# Substitutions in a nanobody against a phage dATP triphosphohydrolase

The starting design is a 116-residue nanobody that sits against a largely helical surface of the dATP triphosphohydrolase from Acinetobacter phage SH-Ab 15497. All structures and outcomes described here are computed predictions, untested by experiment.

Target sequence: MDKLNIRDILRAQDVTRWQIVRTKKQSVAEHTFAVQAVLMRLVPLLISTYTAPMKVGFEERLLCECIMGAFWHDIPEVITGDIASPVKRLIRDGGDITPLDDLEKKVDPAFIKCYTAAKPLTLAIIKCADLMEMVYHLNEYGDQRANSHSWRVQHGINNAFHEHIHNCSENFPAFKWDVAHGLLIEMLDPSQETDIDSIVNGI

Starting nanobody: QLQLVESGGGLVQAGGSMRLSCAASGSFRLYNVGWHRQAPGKQRELVAAIFEIVTNYDDSVKGRFTISRDNTKNTVYLQMNSLKVEDTAVYYCARPKGARPGDYYWGQGTQVTVSS

In silico complex, binder last:
Amino acid sequence: MDKLNIRDILRAQDVTRWQIVRTKKQSVAEHTFAVQAVLMRLVPLLISTYTAPMKVGFEERLLCECIMGAFWHDIPEVITGDIASPVKRLIRDGGDITPLDDLEKKVDPAFIKCYTAAKPLTLAIIKCADLMEMVYHLNEYGDQRANSHSWRVQHGINNAFHEHIHNCSENFPAFKWDVAHGLLIEMLDPSQETDIDSIVNGI
Amino acid sequence: QLQLVESGGGLVQAGGSMRLSCAASGSFRLYNVGWHRQAPGKQRELVAAIFEIVTNYDDSVKGRFTISRDNTKNTVYLQMNSLKVEDTAVYYCARPKGARPGDYYWGQGTQVTVSS
């Protein structure tokens, strides 16, 4: 398979996530856009903390790589569907996940080029934004009853986010990864939303 | 080794107040923590949780209990007001181990006894 037809890529609008979690259903397309939105804010924040000499165009290239990688990271799901994380863990821990990984790599060469073969920093930033989007989604739409399944999933993903930014701080110390935590706090606070009338009146 | 330590429990009269503390040793951070309680003969139940700036409460304690975090001390608190006899329990703080739901590090617990 050389590459997906554009019609198959567009079916990302039809593949639903969260099938075993009590939350608003979200398409792969909606998730992808949300991750890219987080990246549009996260990459400049990380760059603002960068302490080493920077080549001309570094921020733009990094952002482009992150946006391209995020676009492709879940596109194989138009073929595989959304497979729940506990099922993937069971197969990986007690069996062999290689057939699924191999299928995903055959879906379109851009998945490899933009995502699986991306630079370690690019992958780390995409994963950071992916976890942040998932925490946001469950906070906005998840079942918030104490100790519900959705609530437990939300808390587990938040812990994974903090473990990830700790690892990023060790692996990429030229950045201050606490800016990602600051952005997540902003995402979780509805009082931060812009007054649209102030924008309209300033035209 | 246990990395979470609860303190602040004891005996209090109904209608009284008490503050529990959960502290972590070393570099162990408390970004998301739940307070659970276990009354005699009952199963352990979550009563309050905090992740980031978001708090959540069991209906039985809403308006009476407040969970908070002091980042400078790496400590999570449970302020318990208007205590009732049915709040009598061992109180535990818990923090998720990883991404798996329900997999926690637990503290040793602190006894809260509410007398009428």

In the binder's CDR2 loop, Glu52 hydrogen-bonds to target Asn158, His162 and His181, with Phe51 and Ile53 making contacts on either side. Tyr31 of CDR1 rests against the same histidines. CDR3 meets the target around Arg152, Val153 and Asn159, while binder Leu46, Ala49 and Asn56 gather around target Trp151.

## Design 1: E52D

Binder Glu52, which lies against target Leu184, Ile185 and Leu188 as well as making its hydrogen bonds, is shortened to aspartate. Predicted binding is essentially unchanged, and the starting design is kept. Asp52 loses the leucine contacts but preserves the hydrogen bonds, suggesting that the carboxylate matters more than the chain carrying it.

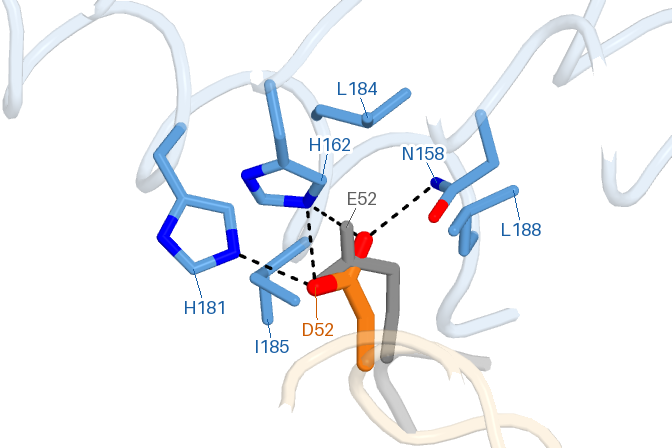
E52D beside target Asn158, His162 and His181, with the old side chain in gray, the new one in orange and target residues in blue. These views use one predicted model apiece and draw its polar contacts as dashes; some don't hold up in repeat predictions, and the text doesn't count them.

## Design 2: E52M

Methionine replaces binder Glu52, the partner of target Asn158, His162 and His181. The result is a far poorer predicted binder that cannot be placed reliably on the target. Methionine is long and flexible like glutamate, but probably cannot replace its hydrogen bonds.

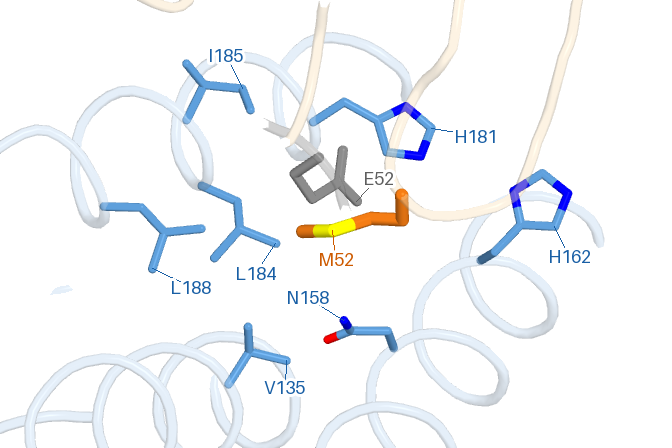
E52M among target Val135, Asn158, His162, His181 and their neighbors.

## Design 3: P101K

Pro101 in the binder's CDR3, which rests on target Arg152 and Val153, becomes lysine. This is predicted to weaken binding, and the nanobody's position becomes uncertain. The loop may need proline's rigidity, or the new positive charge may be repelled by Arg152.

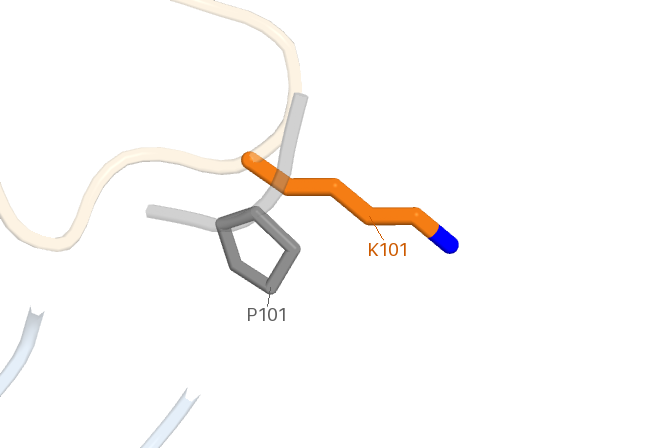
P101K, with the old binder superimposed on the new pose.

## Design 4: G98Y

Binder Gly98, whose backbone hydrogen-bonds to target Asn159, is changed to tyrosine. The substitution is computed to be highly unfavorable, leaving no dependable set of contacts. Glycine fits tight spaces and allows unusual backbone angles, and a bulky aromatic residue could interfere with either role.

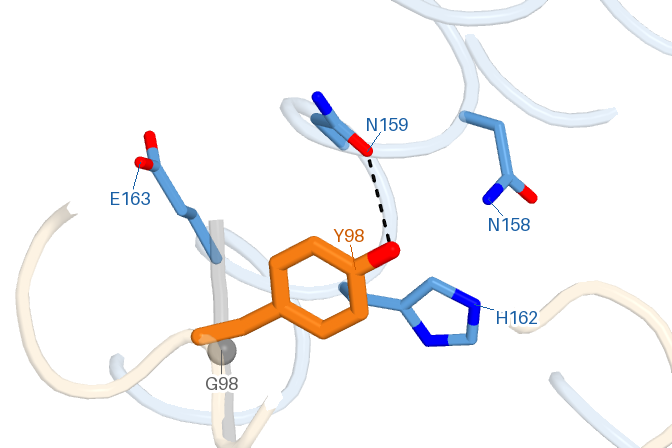
G98Y near target Asn158, Asn159, His162 and Glu163, with the old binder superimposed on the new pose.

## Design 5: E52P

Proline takes the place of binder Glu52 opposite target Asn158, His162 and His181. The modelled interaction gets much weaker, and no convincing arrangement emerges. Proline has no side-chain group for hydrogen bonding and may also distort CDR2. The starting design remains the best design so far.

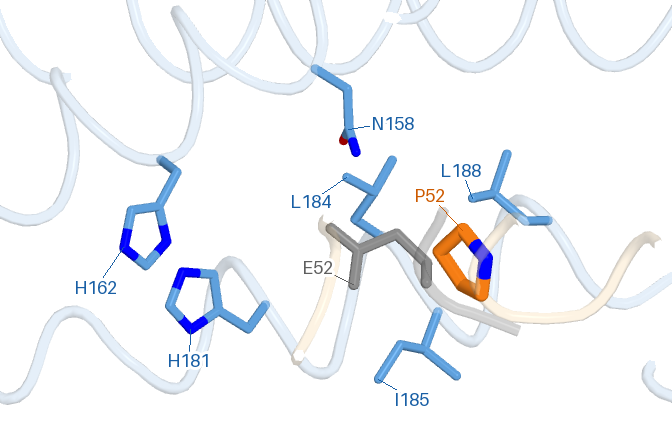
E52P with target Asn158, His162, His181, Leu184, Ile185 and Leu188.

## Design 6: N32D

Asn32 in the binder's CDR1 hydrogen-bonds to the backbone of target His155. Changing it to aspartate gives a better predicted binder, and N32D is carried forward. Asp32 now touches and hydrogen-bonds to target Asn158, while binder Asn56 loses contact with target Trp151. A carboxylate is a good acceptor for an asparagine's amide hydrogens, which may explain the gain.

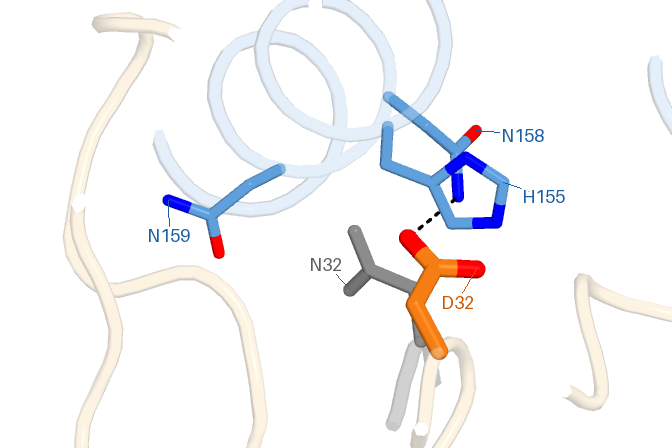
N32D beside target His155, Asn158 and Asn159.

## Design 7: E52Y

In the N32D design, binder Glu52 still bonds to target Asn158, His162 and His181, and here it becomes tyrosine. The change is predicted to be harmful. Tyr52 keeps only the hydrogen bond to His181 and lies against target Leu184, Ile185 and Leu188. The nanobody shifts, so that its Leu30 backbone and Tyr31 bond to His162 while Asp32 parts from Asn158. The new contacts apparently do not repay those lost in accommodating the ring.

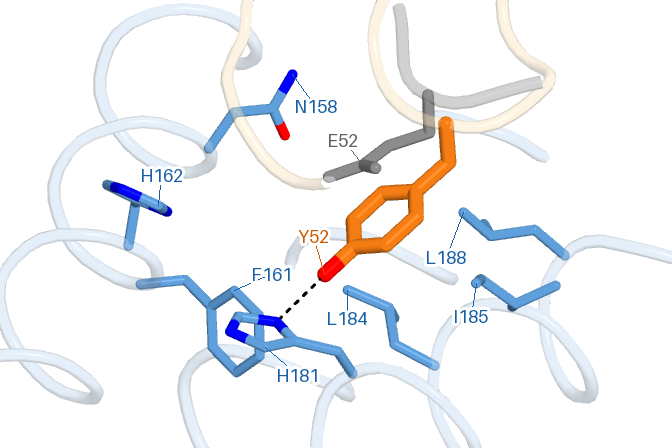
E52Y among target Asn158, Phe161, His162, His181 and nearby residues.

## Design 8: A99S

Serine replaces binder Ala99, a CDR3 residue that only grazes target Gly156, Ile157, Asn159 and Ala160. The substitution is predicted to be harmless but no help, and is not kept. Ser99 stays at the margin of the interface, where its hydroxyl seems to find no partner.

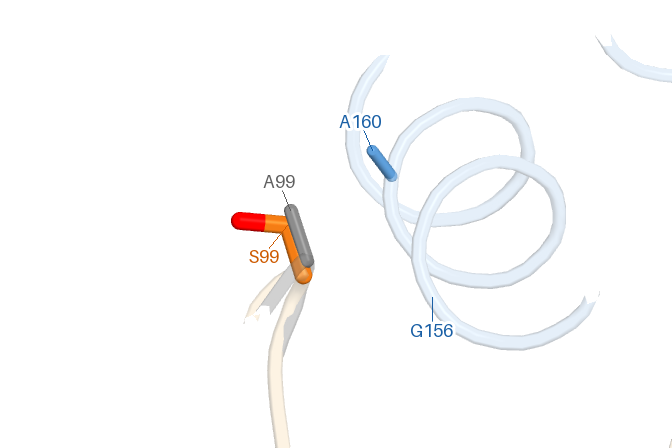
A99S near target Gly156 and Ala160.

## Design 9: Y31S

Binder Tyr31, lying against target His162 and His181, is reduced to serine. Predicted binding weakens sharply, and the model no longer settles on a reliable placement. An aromatic ring offers histidines a broad surface, which serine is probably too small to supply.

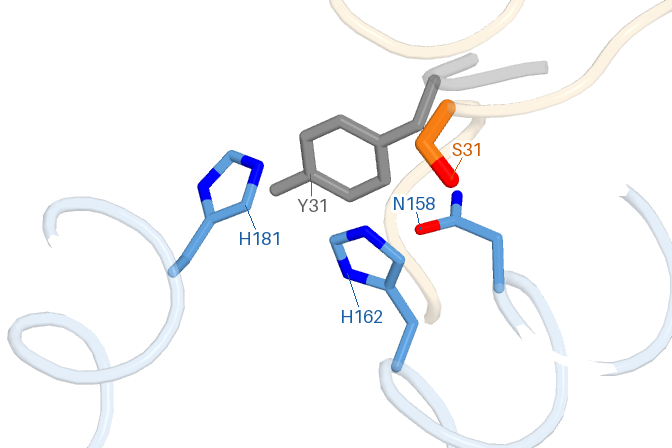
Y31S with target Asn158, His162 and His181.

## Design 10: E52L

Leucine is substituted for binder Glu52, which touches target Ile185 and Leu188 alongside its polar partners. This design is a much poorer predicted binder, with no trustworthy pose. As with methionine, nearby hydrophobic residues seem unable to compensate for missing hydrogen bonds. The best design so far still carries N32D alone.

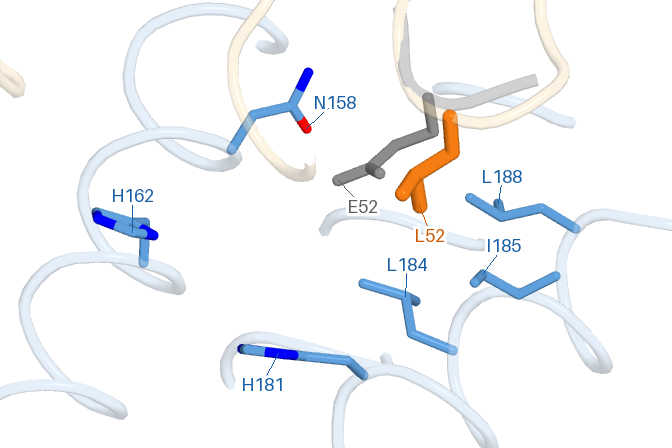
E52L with target Asn158, His162, His181, Leu184, Ile185 and Leu188.

## Design 11: F51L

Binder Phe51, now in contact with target Val135, Gln154, His155, Asn158 and Leu188, becomes leucine. The modelled interaction gets stronger, and F51L joins N32D in the best design so far. Leu51 keeps Gln154, His155 and Asn158 but gives up the others, and binder Asp32 loses its contacts with Asn158. These losses do not explain the improvement, although a smaller side chain may fit more easily against the helix.

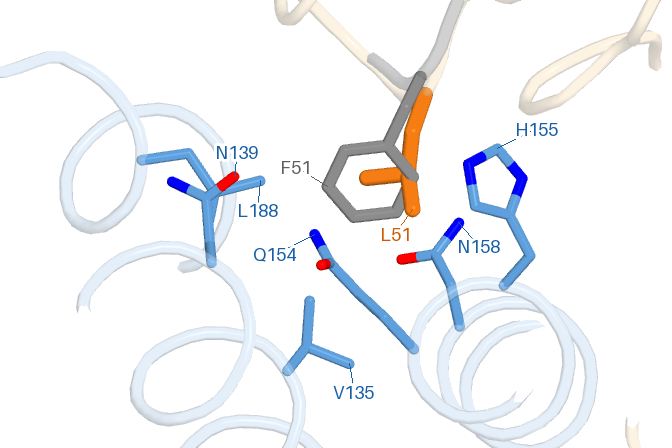
F51L amid target Val135, Asn139, Gln154, His155, Asn158 and Leu188.

## Design 12: E52D

With N32D and F51L in place, binder Glu52 is again shortened to aspartate opposite target Asn158, His162 and His181. The substitution is predicted to strengthen binding and is kept. Asp52 preserves the hydrogen bonds and lies against target His181 and Ile185. Binder Asp32 regains its bond to Asn158, and binder Leu46 gains a backbone hydrogen bond to target Asn147.

The same substitution was neutral in design 1. The shorter acid may suit the way the nanobody sits after the other changes, but these designs do not show which of them makes the difference.

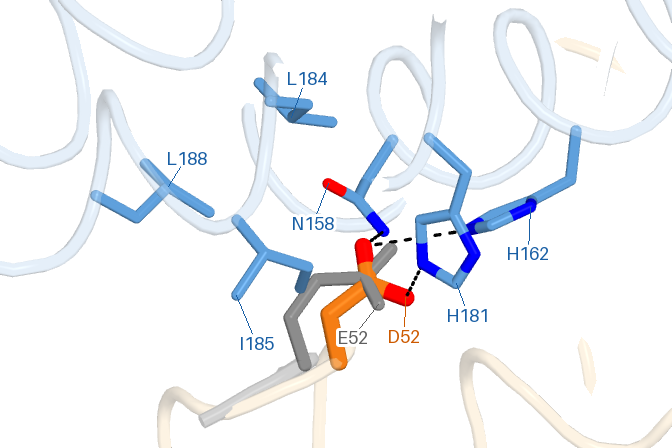
E52D beside target Asn158, His162, His181 and Ile185.

## Design 13: A99P

Binder Ala99, in glancing contact with target Gly156, Ile157 and Ala160, becomes proline. The computed effect is about neutral, so alanine stays. Pro99 only brushes target Arg89 and Gly156. Neighboring binder Gly98 loses its backbone hydrogen bonds to target Asn159 and Glu163, and the contacts do not reveal why this costs so little.

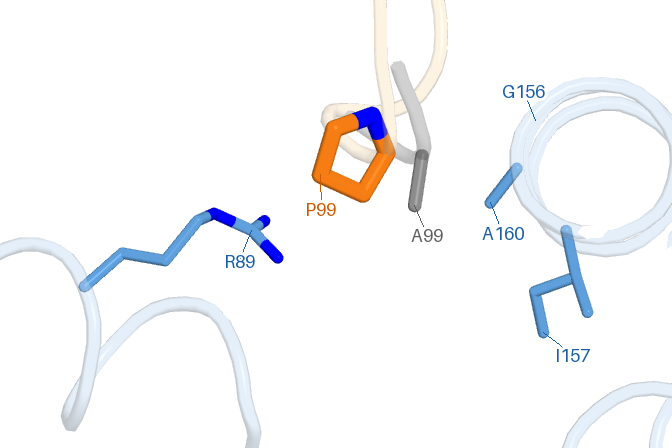
A99P near target Arg89, Gly156, Ile157 and Ala160.

## Design 14: K97Y

Tyrosine replaces binder Lys97, a CDR3 residue that scarcely reaches target Asn159. The change is computed to be strongly unfavorable. Tyr97 makes only marginal contact with target Asn159 and Glu163, and among other changes binder Arg95 loses its salt bridge to Glu163. The harm may therefore be indirect, arising from a disturbed loop.

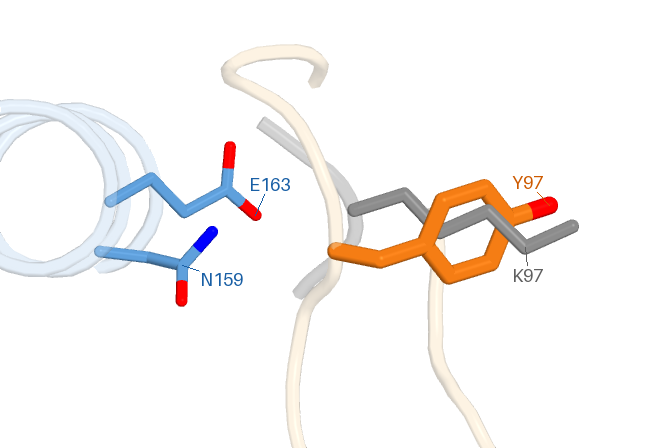
K97Y beside target Asn159 and Glu163.

## The final design

The best design overall is design 12, carrying N32D, F51L and E52D. It is a far better predicted binder than the starting design, although its interface is modelled with only moderate confidence.

Final nanobody: QLQLVESGGGLVQAGGSMRLSCAASGSFRLYDVGWHRQAPGKQRELVAAILDIVTNYDDSVKGRFTISRDNTKNTVYLQMNSLKVEDTAVYYCARPKGARPGDYYWGQGTQVTVSS

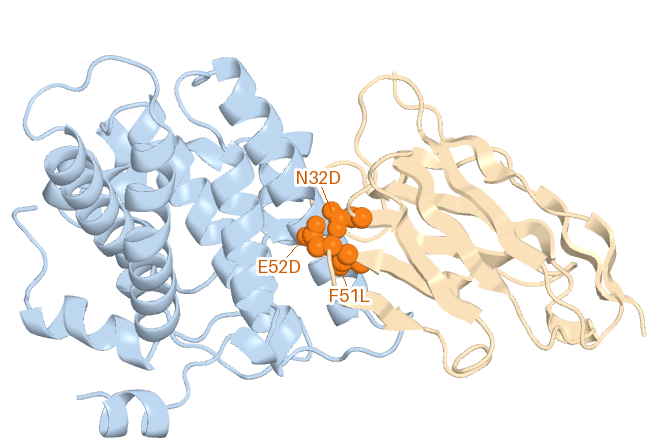
The final complex, with the target in pale blue, the binder in pale orange and the N32D, F51L and E52D side chains as orange spheres.

## What this target wants from a binder

The predictions most clearly favor a carboxylate at binder position 52, facing target Asn158, His162 and His181, with aspartate preferred once Asp32 and Leu51 are present. Around it, they favor tyrosine at 31 against the histidines, aspartate at 32 near Asn158, and leucine over phenylalanine at 51. Hydrophobic binder residues also cover target Trp151, and binder Arg95 and Arg100 form salt bridges with target Glu163 and Asp93, though neither arginine was varied.

The predictions disfavor nonpolar or aromatic residues at binder position 52, serine at 31, tyrosine in place of Lys97 or Gly98, and lysine in place of Pro101. Position 99 accepts serine or proline, without predicted benefit.